Q: What is the starting design, and how does it sit on its target?

The target is eukaryotic H/ACA ribonucleoprotein complex subunit 2: MKRKTENEHQTDSSKKAKVDSDEFEKRLAFVQPFAQPLAGKKLTKRLFKLMELASEMKMLRRGVKEVVKALRKGEKGICVLAGDVTPFDVISHIPVFCEENEVLYCYVVDKASLGLASKTKRPTSVVFIPVAVKQKAEKHYVKCEKDLIQLVPVKTT

The starting minibinder has 63 residues: QNEPPVPEMTEEEFIKKAKRIEKFYMKYLDKYYEKGNKKMFEKYLEKYLKGMKLLIEAYKKLQ

Backbone model:
């Protein structure tokens, strides 16, 4: 059992943490069984920040066709998929391309949040952050990269 | 859940989902087997088996 103490989370503001945990937990119920590895709340926030920066640089790629095109060209980067996309095989081939090309990837809980993070009003099933973003947002990119490398497929209960 | 309405996954829906998943994974398992890519074959076999176990468990809970 891992135990972690955080002074900020032990204060009277613990109600904020509970509300955030409740929202995340409710959205988990809509995640597909095969949507692994799944980012937790902290990594999701870091990915969304990196996506915002990539979008401002006009480097963020959105949608299945654009992402597959980038992967087929052998581009490196980070791929972020929505975990609530149905049916299963709409985007399931993208992790295959990522693993064949050694591209880091993970799922986040839902396509609506992914769309908002990518600066669109439409739900978005997948985005791709090219490695070129690292040159201009190195700190944010490296932090996500480190988290993704350590992100093991979460064992479901 | 012993008394609520029948869950959202009927037997027919389960079979359709299972066939869809099987078709997807068999395609890549065959590809990796034919190409001799043992690493990807084993990885995708494990993914398929773990995911199917979870789907079956979800179906059983809803019965």
């Amino acid at each position: 059992m891992k135990r972690k103490t955080e002074n900020e989370h032990q204060t009277d503001s613990s109600k904020k943490a509970k509300v955030d945990s409740d929202e995340f937990e409710k959205r988990l119920a809509f995640v597909q069984p095969f949507a692994q590895p799944l980012a937790g709340k902290k990594l999701t926030k870091r990915l969304f920040k990196l996506m915002e920066l990539a979008s401002e640089m006009k480097m963020l790629r959105r949608g299945v066709k654009e992402v597959v095109k980038a992967l087929r060209k052998g581009e490196k980067g980070i791929c972020v998929l929505a975990g609530d996309v149905t049916p299963f095989d709409v985007i399931s081939h993208i992790p295959v391309f990522c693993e064949e090309n050694e591209v880091l990837y993970c799922y986040v809980v839902d396509k609506a949040s992914l769309g908002l993070a990518s600066k669109t009003k439409r739900p978005t099933s997948v985005v791709f952050i090219p490695v070129a973003v690292k040159q201009k947002a190195e700190k944010h990119y490296v932090k996500c990269e480190k988290d993704l490398i350590q992100l093991v497929p979460v064992k479901t209960t | 859940q012993n008394e609520p309405p029948v869950p959202e996954m009927t037997e027919e829906e389960f079979i359709k989902k299972a066939k869809r998943i099987e078709k997807f994974y068999m395609k890549y398992l065959d590809k990796y087997y034919e190409k001799g890519n043992k690493k990807m074959f084993e990885k995708y076999l494990e993914k398929y088996l773990k995911g199917m176990k979870l789907l079956i468990e979800a179906y059983k809970k809803l019965q």

A: Nothing here has been made or tested; all structures and binding effects are predictions. The binder presents two helices. On the first, Ile21 and Tyr25 rest against target Phe34 and Phe88, while Phe24 and Tyr28 meet target Val96. Lysines on both helices pair with target Glu99 and Glu100. This design is our first reference, and each mutant is built on and compared with the best so far.

Q: How does p.Arg20Tyr in the first helix alter the interaction?

A: It is predicted to diminish. Arg20 lies against target Pro87 and forms a salt bridge with Asp89. Tyrosine lacks the positive charge, a plausible cause, though the mutant cannot be placed confidently.

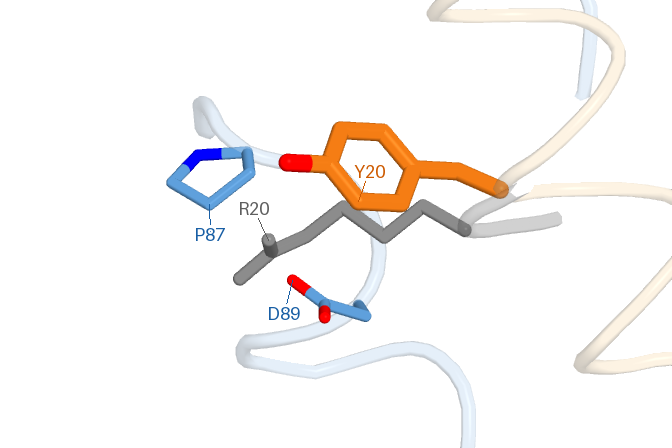
The p.Arg20Tyr site by target Pro87 and Asp89, with the old side chain gray, the new one orange and target residues blue. Only one of the repeated predictions is pictured each time, with dashes for its possible hydrogen bonds; the text goes by what most predictions agree on, which may be fewer bonds.

Q: How would binding shift with p.Phe24Tyr and p.Tyr44Trp?

A: It would likely weaken. Phe24 nestles among target Phe88, Ser92, His93 and Val96, while Tyr44, on the second helix, touches Val96 and hydrogen-bonds to Glu99. An added hydroxyl or a larger ring could crowd these sites, but no reliable pose emerges to say which.

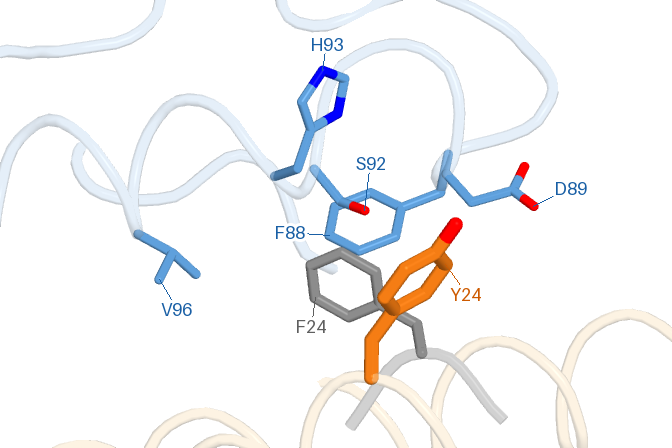
The p.Phe24Tyr site with target Phe88, Asp89, Ser92, His93 and Val96.

Q: What does p.Gly51Tyr do to binding?

A: It greatly weakens predicted binding. Gly51, in the second helix, only grazes target Phe34. The mutant's placement is uncertain, but a ring may simply not fit where glycine lets the helix approach.

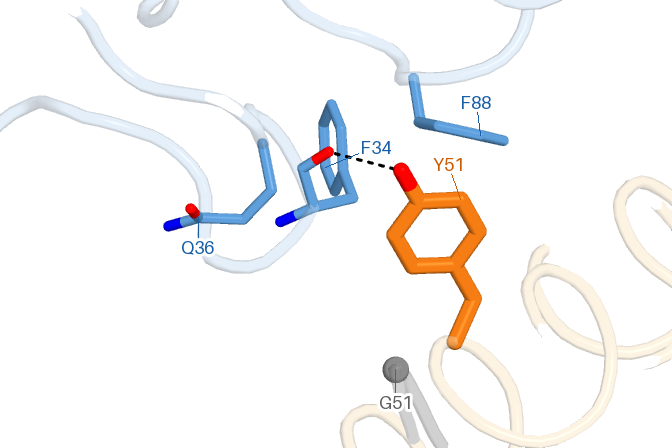
The p.Gly51Tyr site with target Phe34, Gln36 and Phe88.

Q: What verdict would you give p.Phe24Ile?

A: Very unfavourable; predicted binding falls sharply, with no dependable pose. Isoleucine is still hydrophobic, but shorter and branched, so it probably cannot replace the flat ring between target Phe88 and His93.

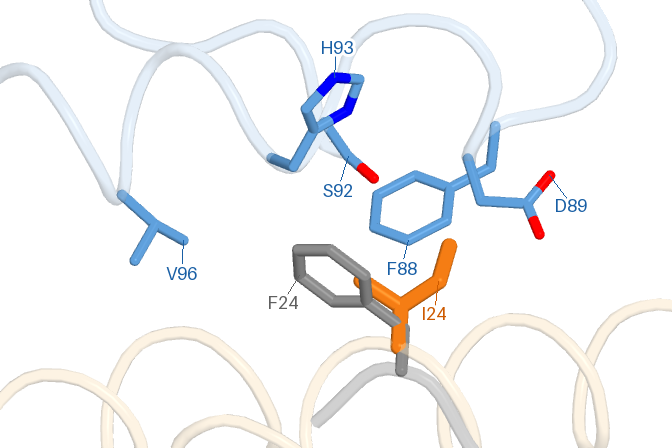
The p.Phe24Ile mutant laid onto the earlier pose, with target Phe88, Asp89, Ser92, His93 and Val96.

Q: How do p.Tyr28Lys and p.Lys43Arg alter the interaction?

A: It is greatly diminished in the prediction, and the pose is unresolved. Tyr28 covers target Val96, and Lys43 pairs with target Glu99. Arginine preserves the charge, so putting lysine beside a hydrophobic residue looks more suspect, but neither mutation is isolated.

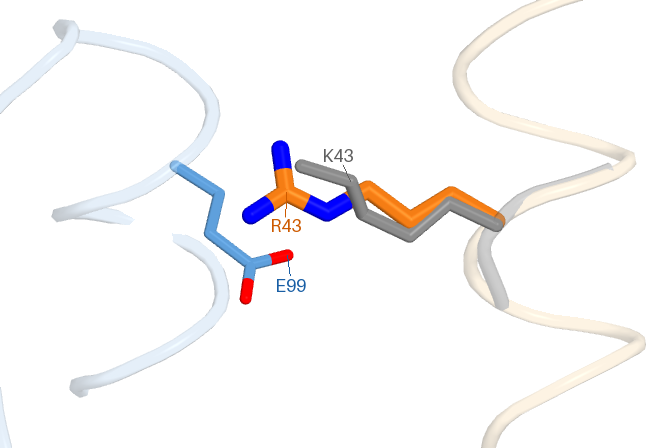
The p.Lys43Arg site laid onto the earlier pose, with target Glu99.

Q: How would binding shift with p.Arg20Tyr and p.Tyr44Asn?

A: It would likely weaken a great deal. Besides removing the charge facing target Asp89, this puts a small polar residue where a ring covers target Val96. The fall exceeds that of p.Arg20Tyr alone, suggesting asparagine adds harm, though no trustworthy pose shows how.

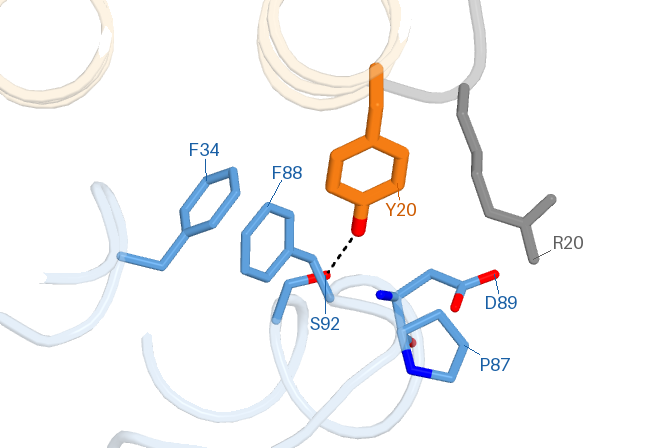
The p.Arg20Tyr site with target Phe34, Pro87, Phe88, Asp89 and Ser92.

Q: What do p.Ile21Val and p.Tyr28Phe do to binding?

A: They weaken predicted binding severely. Valine shortens the side chain touching target Phe34 and Phe88, and phenylalanine removes the hydroxyl from the ring on target Val96. With the placement in doubt, either small deletion could be responsible.

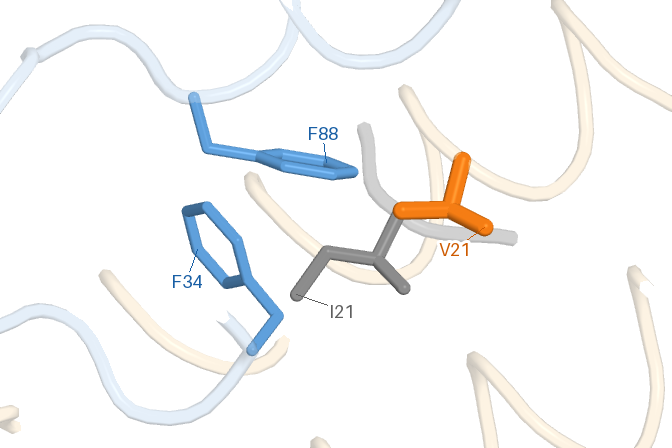
The p.Ile21Val site with target Phe34 and Phe88.

Q: What is your verdict on p.Asn2Lys with p.Glu34Lys?

A: Favourable; predicted binding goes up, and this becomes the reference. Binder position 2, in the opening loop, and position 34, in the first helix, make no steady target contact before or after. Binder Pro7 newly meets target Ala29. Added positive charge might suit this acidic site, but the contacts do not explain the gain.

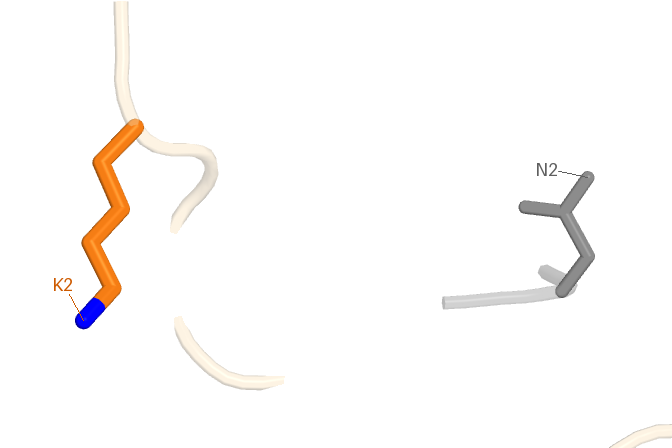
The p.Asn2Lys site, old binder laid onto the new pose, with no target residue close enough to draw.

Q: How does p.Leu54Met alter the interaction?

A: It is predicted to stay about the same. Both side chains rest on target Pro33 from the second helix, and their similar size and hydrophobicity probably make them interchangeable here. The reference keeps leucine.

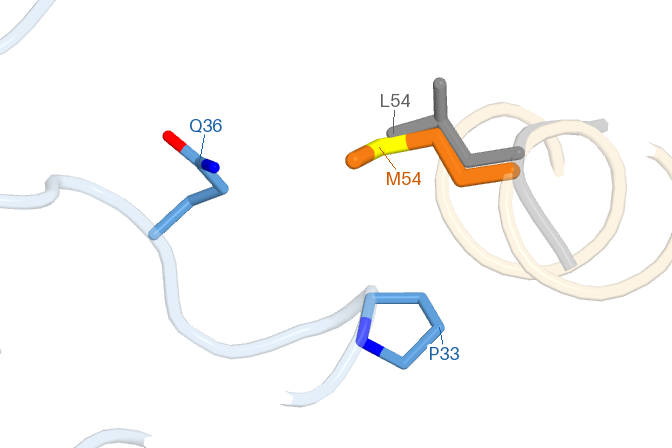
The p.Leu54Met site with target Pro33 and Gln36.

Q: How would binding shift with p.Pro7Lys?

A: It would probably strengthen, making this the new reference. Pro7 lies against target Ala29 and Phe30, whereas lysine finds no steady partner. Binder Glu3 now reaches target Thr86, so removing the rigid proline may let the loop settle differently.

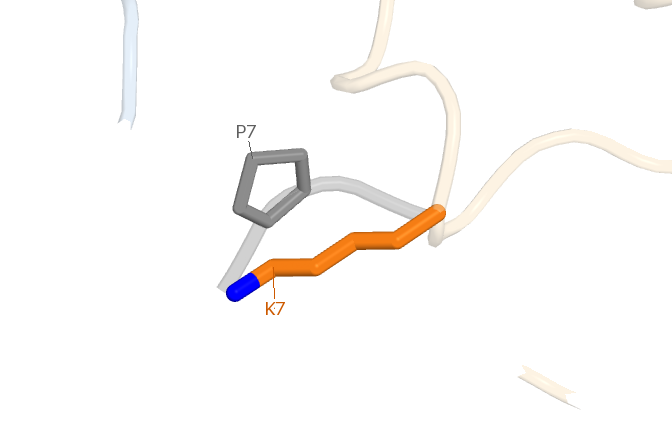
The p.Pro7Lys site, old binder laid onto the new pose, with no target residue near enough to show.

Q: What do p.Ile21Val and p.Glu46Lys do to binding?

A: They weaken predicted binding sharply and leave the pose uncertain. Glu46, on the second helix, merely brushes target Thr156, while Ile21 sits against target Phe34 and Phe88. A second large fall involving Val21 suggests isoleucine's extra carbon matters, although valine never appears alone.

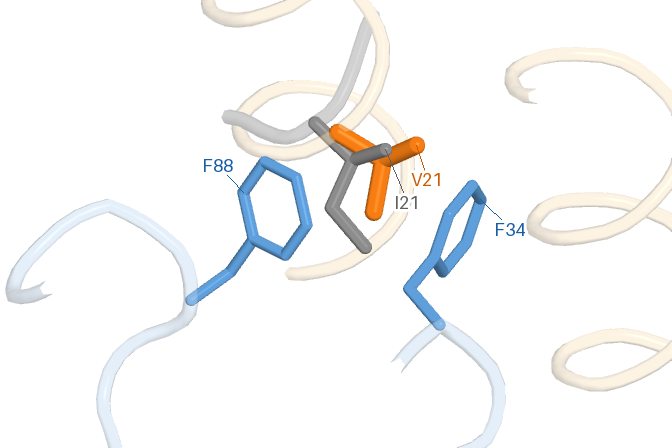
The p.Ile21Val site laid onto the earlier pose, with target Phe34 and Phe88.

Q: What verdict would you give p.Pro4Ile?

A: Very unfavourable; predicted binding drops steeply, without a credible pose. Pro4 has no steady target partner, so contacts offer no explanation. Its ring may help shape the opening loop.

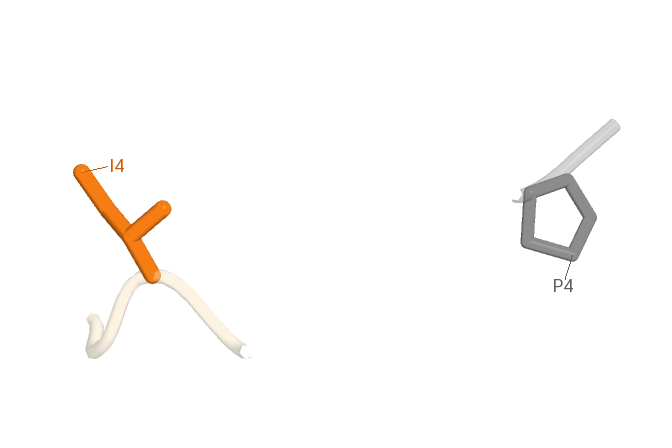
The p.Pro4Ile mutant laid onto the earlier pose, with no target residue close enough to draw.

Q: How do p.Lys34Asp and p.Tyr44Leu alter the interaction?

A: It is predicted to be enhanced, and both mutations enter the reference. Binder position 34 still has no steady contact. Leu44 keeps the packing on target Val96 but gives up tyrosine's hydrogen bond to Glu99. Binder Tyr32 now also reaches Val96, Lys39 pairs with target Glu102 and Leu54 meets target Gln36, while Lys31 loses its salt bridge to target Glu100. A compact hydrophobic residue may let the helices reseat, but the mutations' contributions cannot be separated.

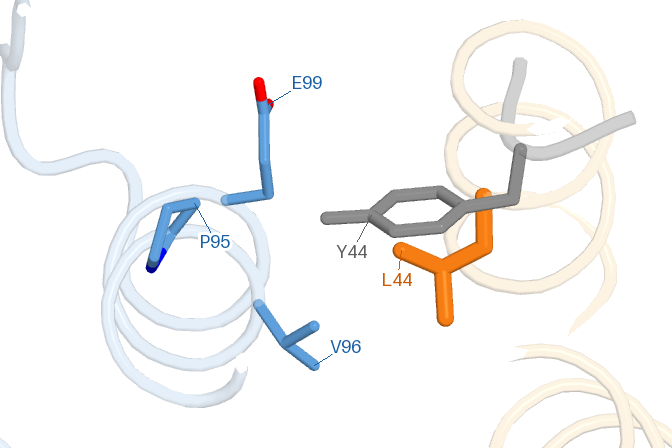
The p.Tyr44Leu site with target Pro95, Val96 and Glu99.

Q: How would binding shift with p.Pro4Ile and p.Leu54Met?

A: It would likely weaken. Ile4, like proline, has no steady contact, and Met54 keeps leucine's contact with target Gln36. Their separate results on earlier references point to the lost proline as the likelier cause.

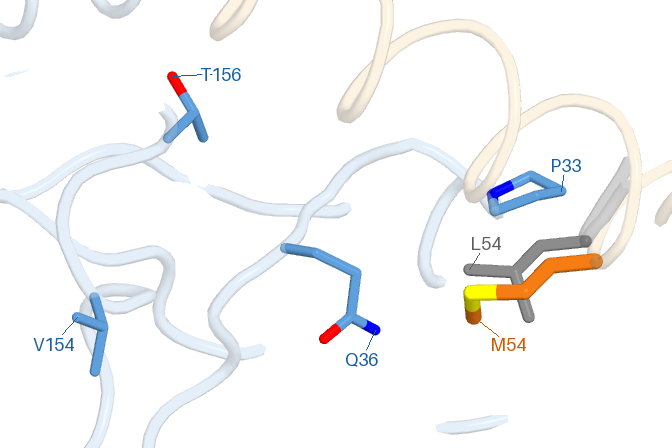
The p.Leu54Met site with target Pro33, Gln36, Val154 and Thr156.

Q: What do p.Glu3Ile and p.Leu54Val do to binding?

A: They weaken predicted binding. Ile3 loses glutamate's contact with target Thr86, and the shorter Val54 leaves target Gln36 and only skims Pro33. Binder Val6 and Leu55 also come away from target Pro33 and Phe34, respectively, suggesting that this edge loosens through either mutation or both.

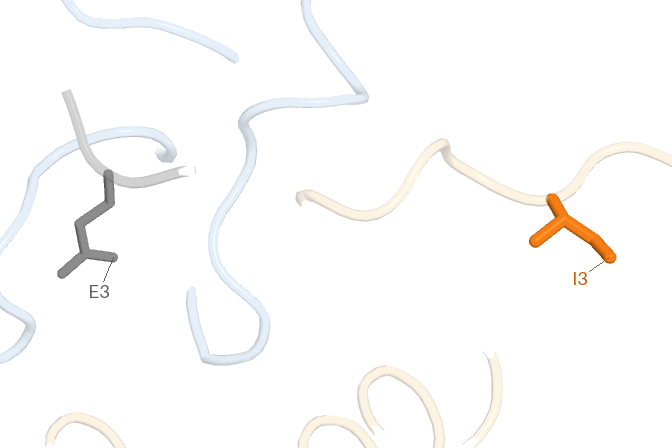
The p.Glu3Ile site, old binder laid onto the new pose, with no target residue near enough to show.

Q: What is your verdict on p.Thr10Ser with p.Gly51Val?

A: Very unfavourable; predicted binding falls far, and the placement is unreliable. Thr10 is a loop residue without steady target contact, while Gly51 lies just beside target Phe34. As with tyrosine there, crowding is plausible, though Ser10 may contribute.

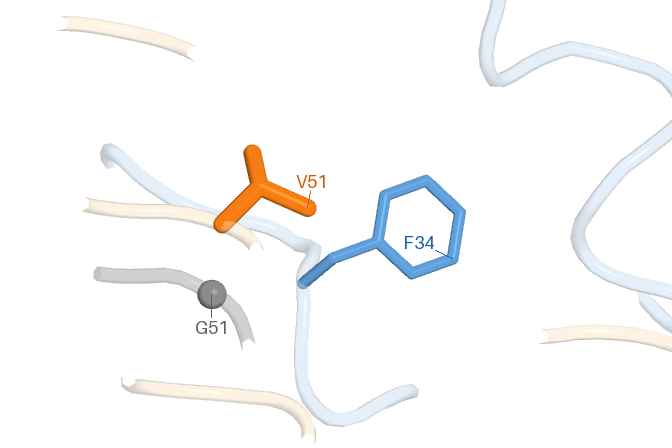
The p.Gly51Val site with target Phe34.

Q: How do p.Leu44Arg and p.Lys50Met alter the interaction?

A: It is greatly diminished in the prediction, and the binder sits differently. Arg44 still touches target Val96 and adds salt bridges to Glu99 and Glu100. Position 50, also on the second helix, trades target Thr156 for Phe34. These attractive contacts apparently fail to compensate for leaving the earlier pose.

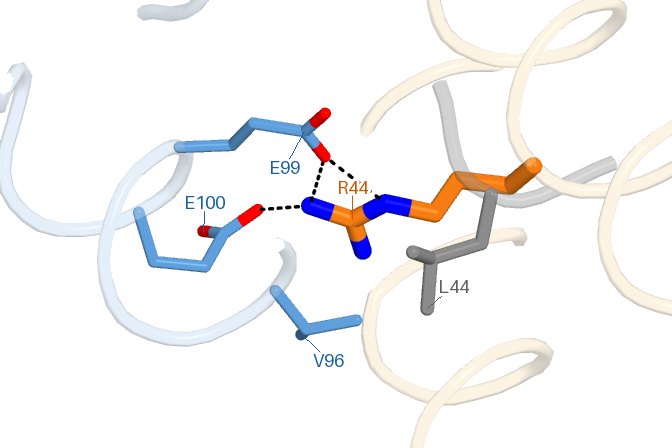
The p.Leu44Arg site with target Val96, Glu99 and Glu100.

Q: How would binding shift with p.Arg20Val and p.Lys39Asn?

A: It would likely weaken. Val20 touches target Phe88 instead of Pro87 and Asp89, and Asn39, on the second helix, has no steady partner. Binder Pro5 gains target Ala29, but Leu55 leaves target Phe34. Losing the salt bridges to Asp89 and Glu102 is a reasonable explanation, with their shares unknown.

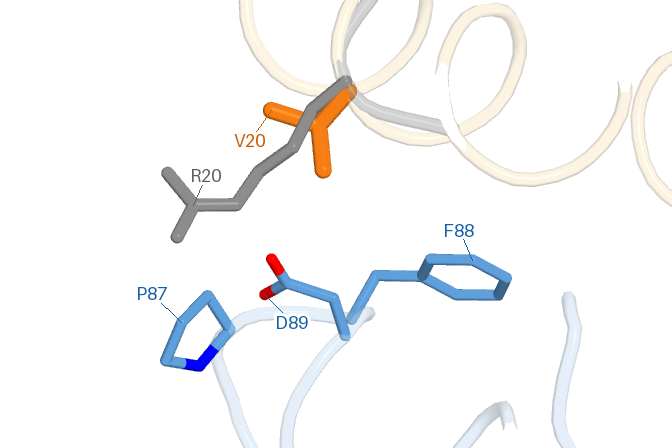
The p.Arg20Val site with target Pro87, Phe88 and Asp89.

Q: Which design comes out best overall?

A: The one carrying p.Asn2Lys, p.Pro7Lys, p.Glu34Asp and p.Tyr44Leu relative to the start. Its predicted binding is far better than the starting design's, and its interface is modelled confidently.

Its sequence is: QKEPPVKEMTEEEFIKKAKRIEKFYMKYLDKYYDKGNKKMFEKLLEKYLKGMKLLIEAYKKLQ

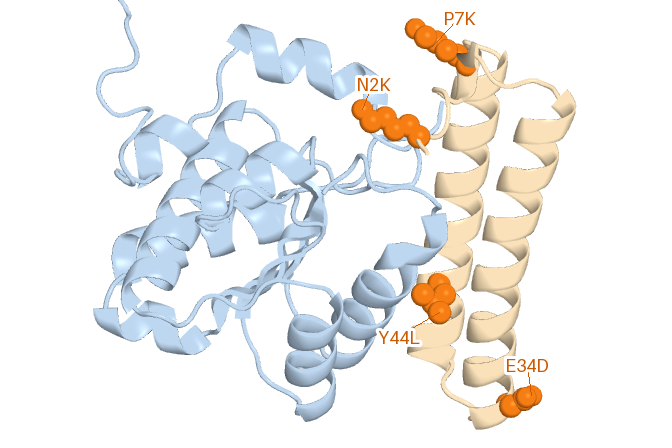
The final complex, with the target pale blue, the binder pale orange and side chains that differ from the start as orange spheres.

Q: What does this target want from a binder?

A: The predictions favour a closely fitted hydrophobic centre. Binder Ile21, Tyr25, Met52 and Leu55 gather around target Phe34, and Phe24 sets an aromatic ring between target Phe88 and His93. Tyr28, Tyr32 and the compact Leu44 cover target Val96. At binder position 54, leucine or methionine appears to serve.

Around that centre, they favour positive side chains facing the target's acids: Arg20 at Asp89, Lys39 at Glu102 and Lys43 at Glu99. Binder Tyr32 and Lys47 add hydrogen bonds to target Glu100 and Tyr105, respectively. The opening loop fares best with proline at position 4 and lysine at 7, although neither steadily touches the target.

They argue against adding bulk at Gly51, replacing the Phe24 ring or removing Arg20's charge. Less certainly, since these mutations come paired with others, they discourage shortening Ile21, altering Tyr28 or putting tryptophan, asparagine or arginine at position 44.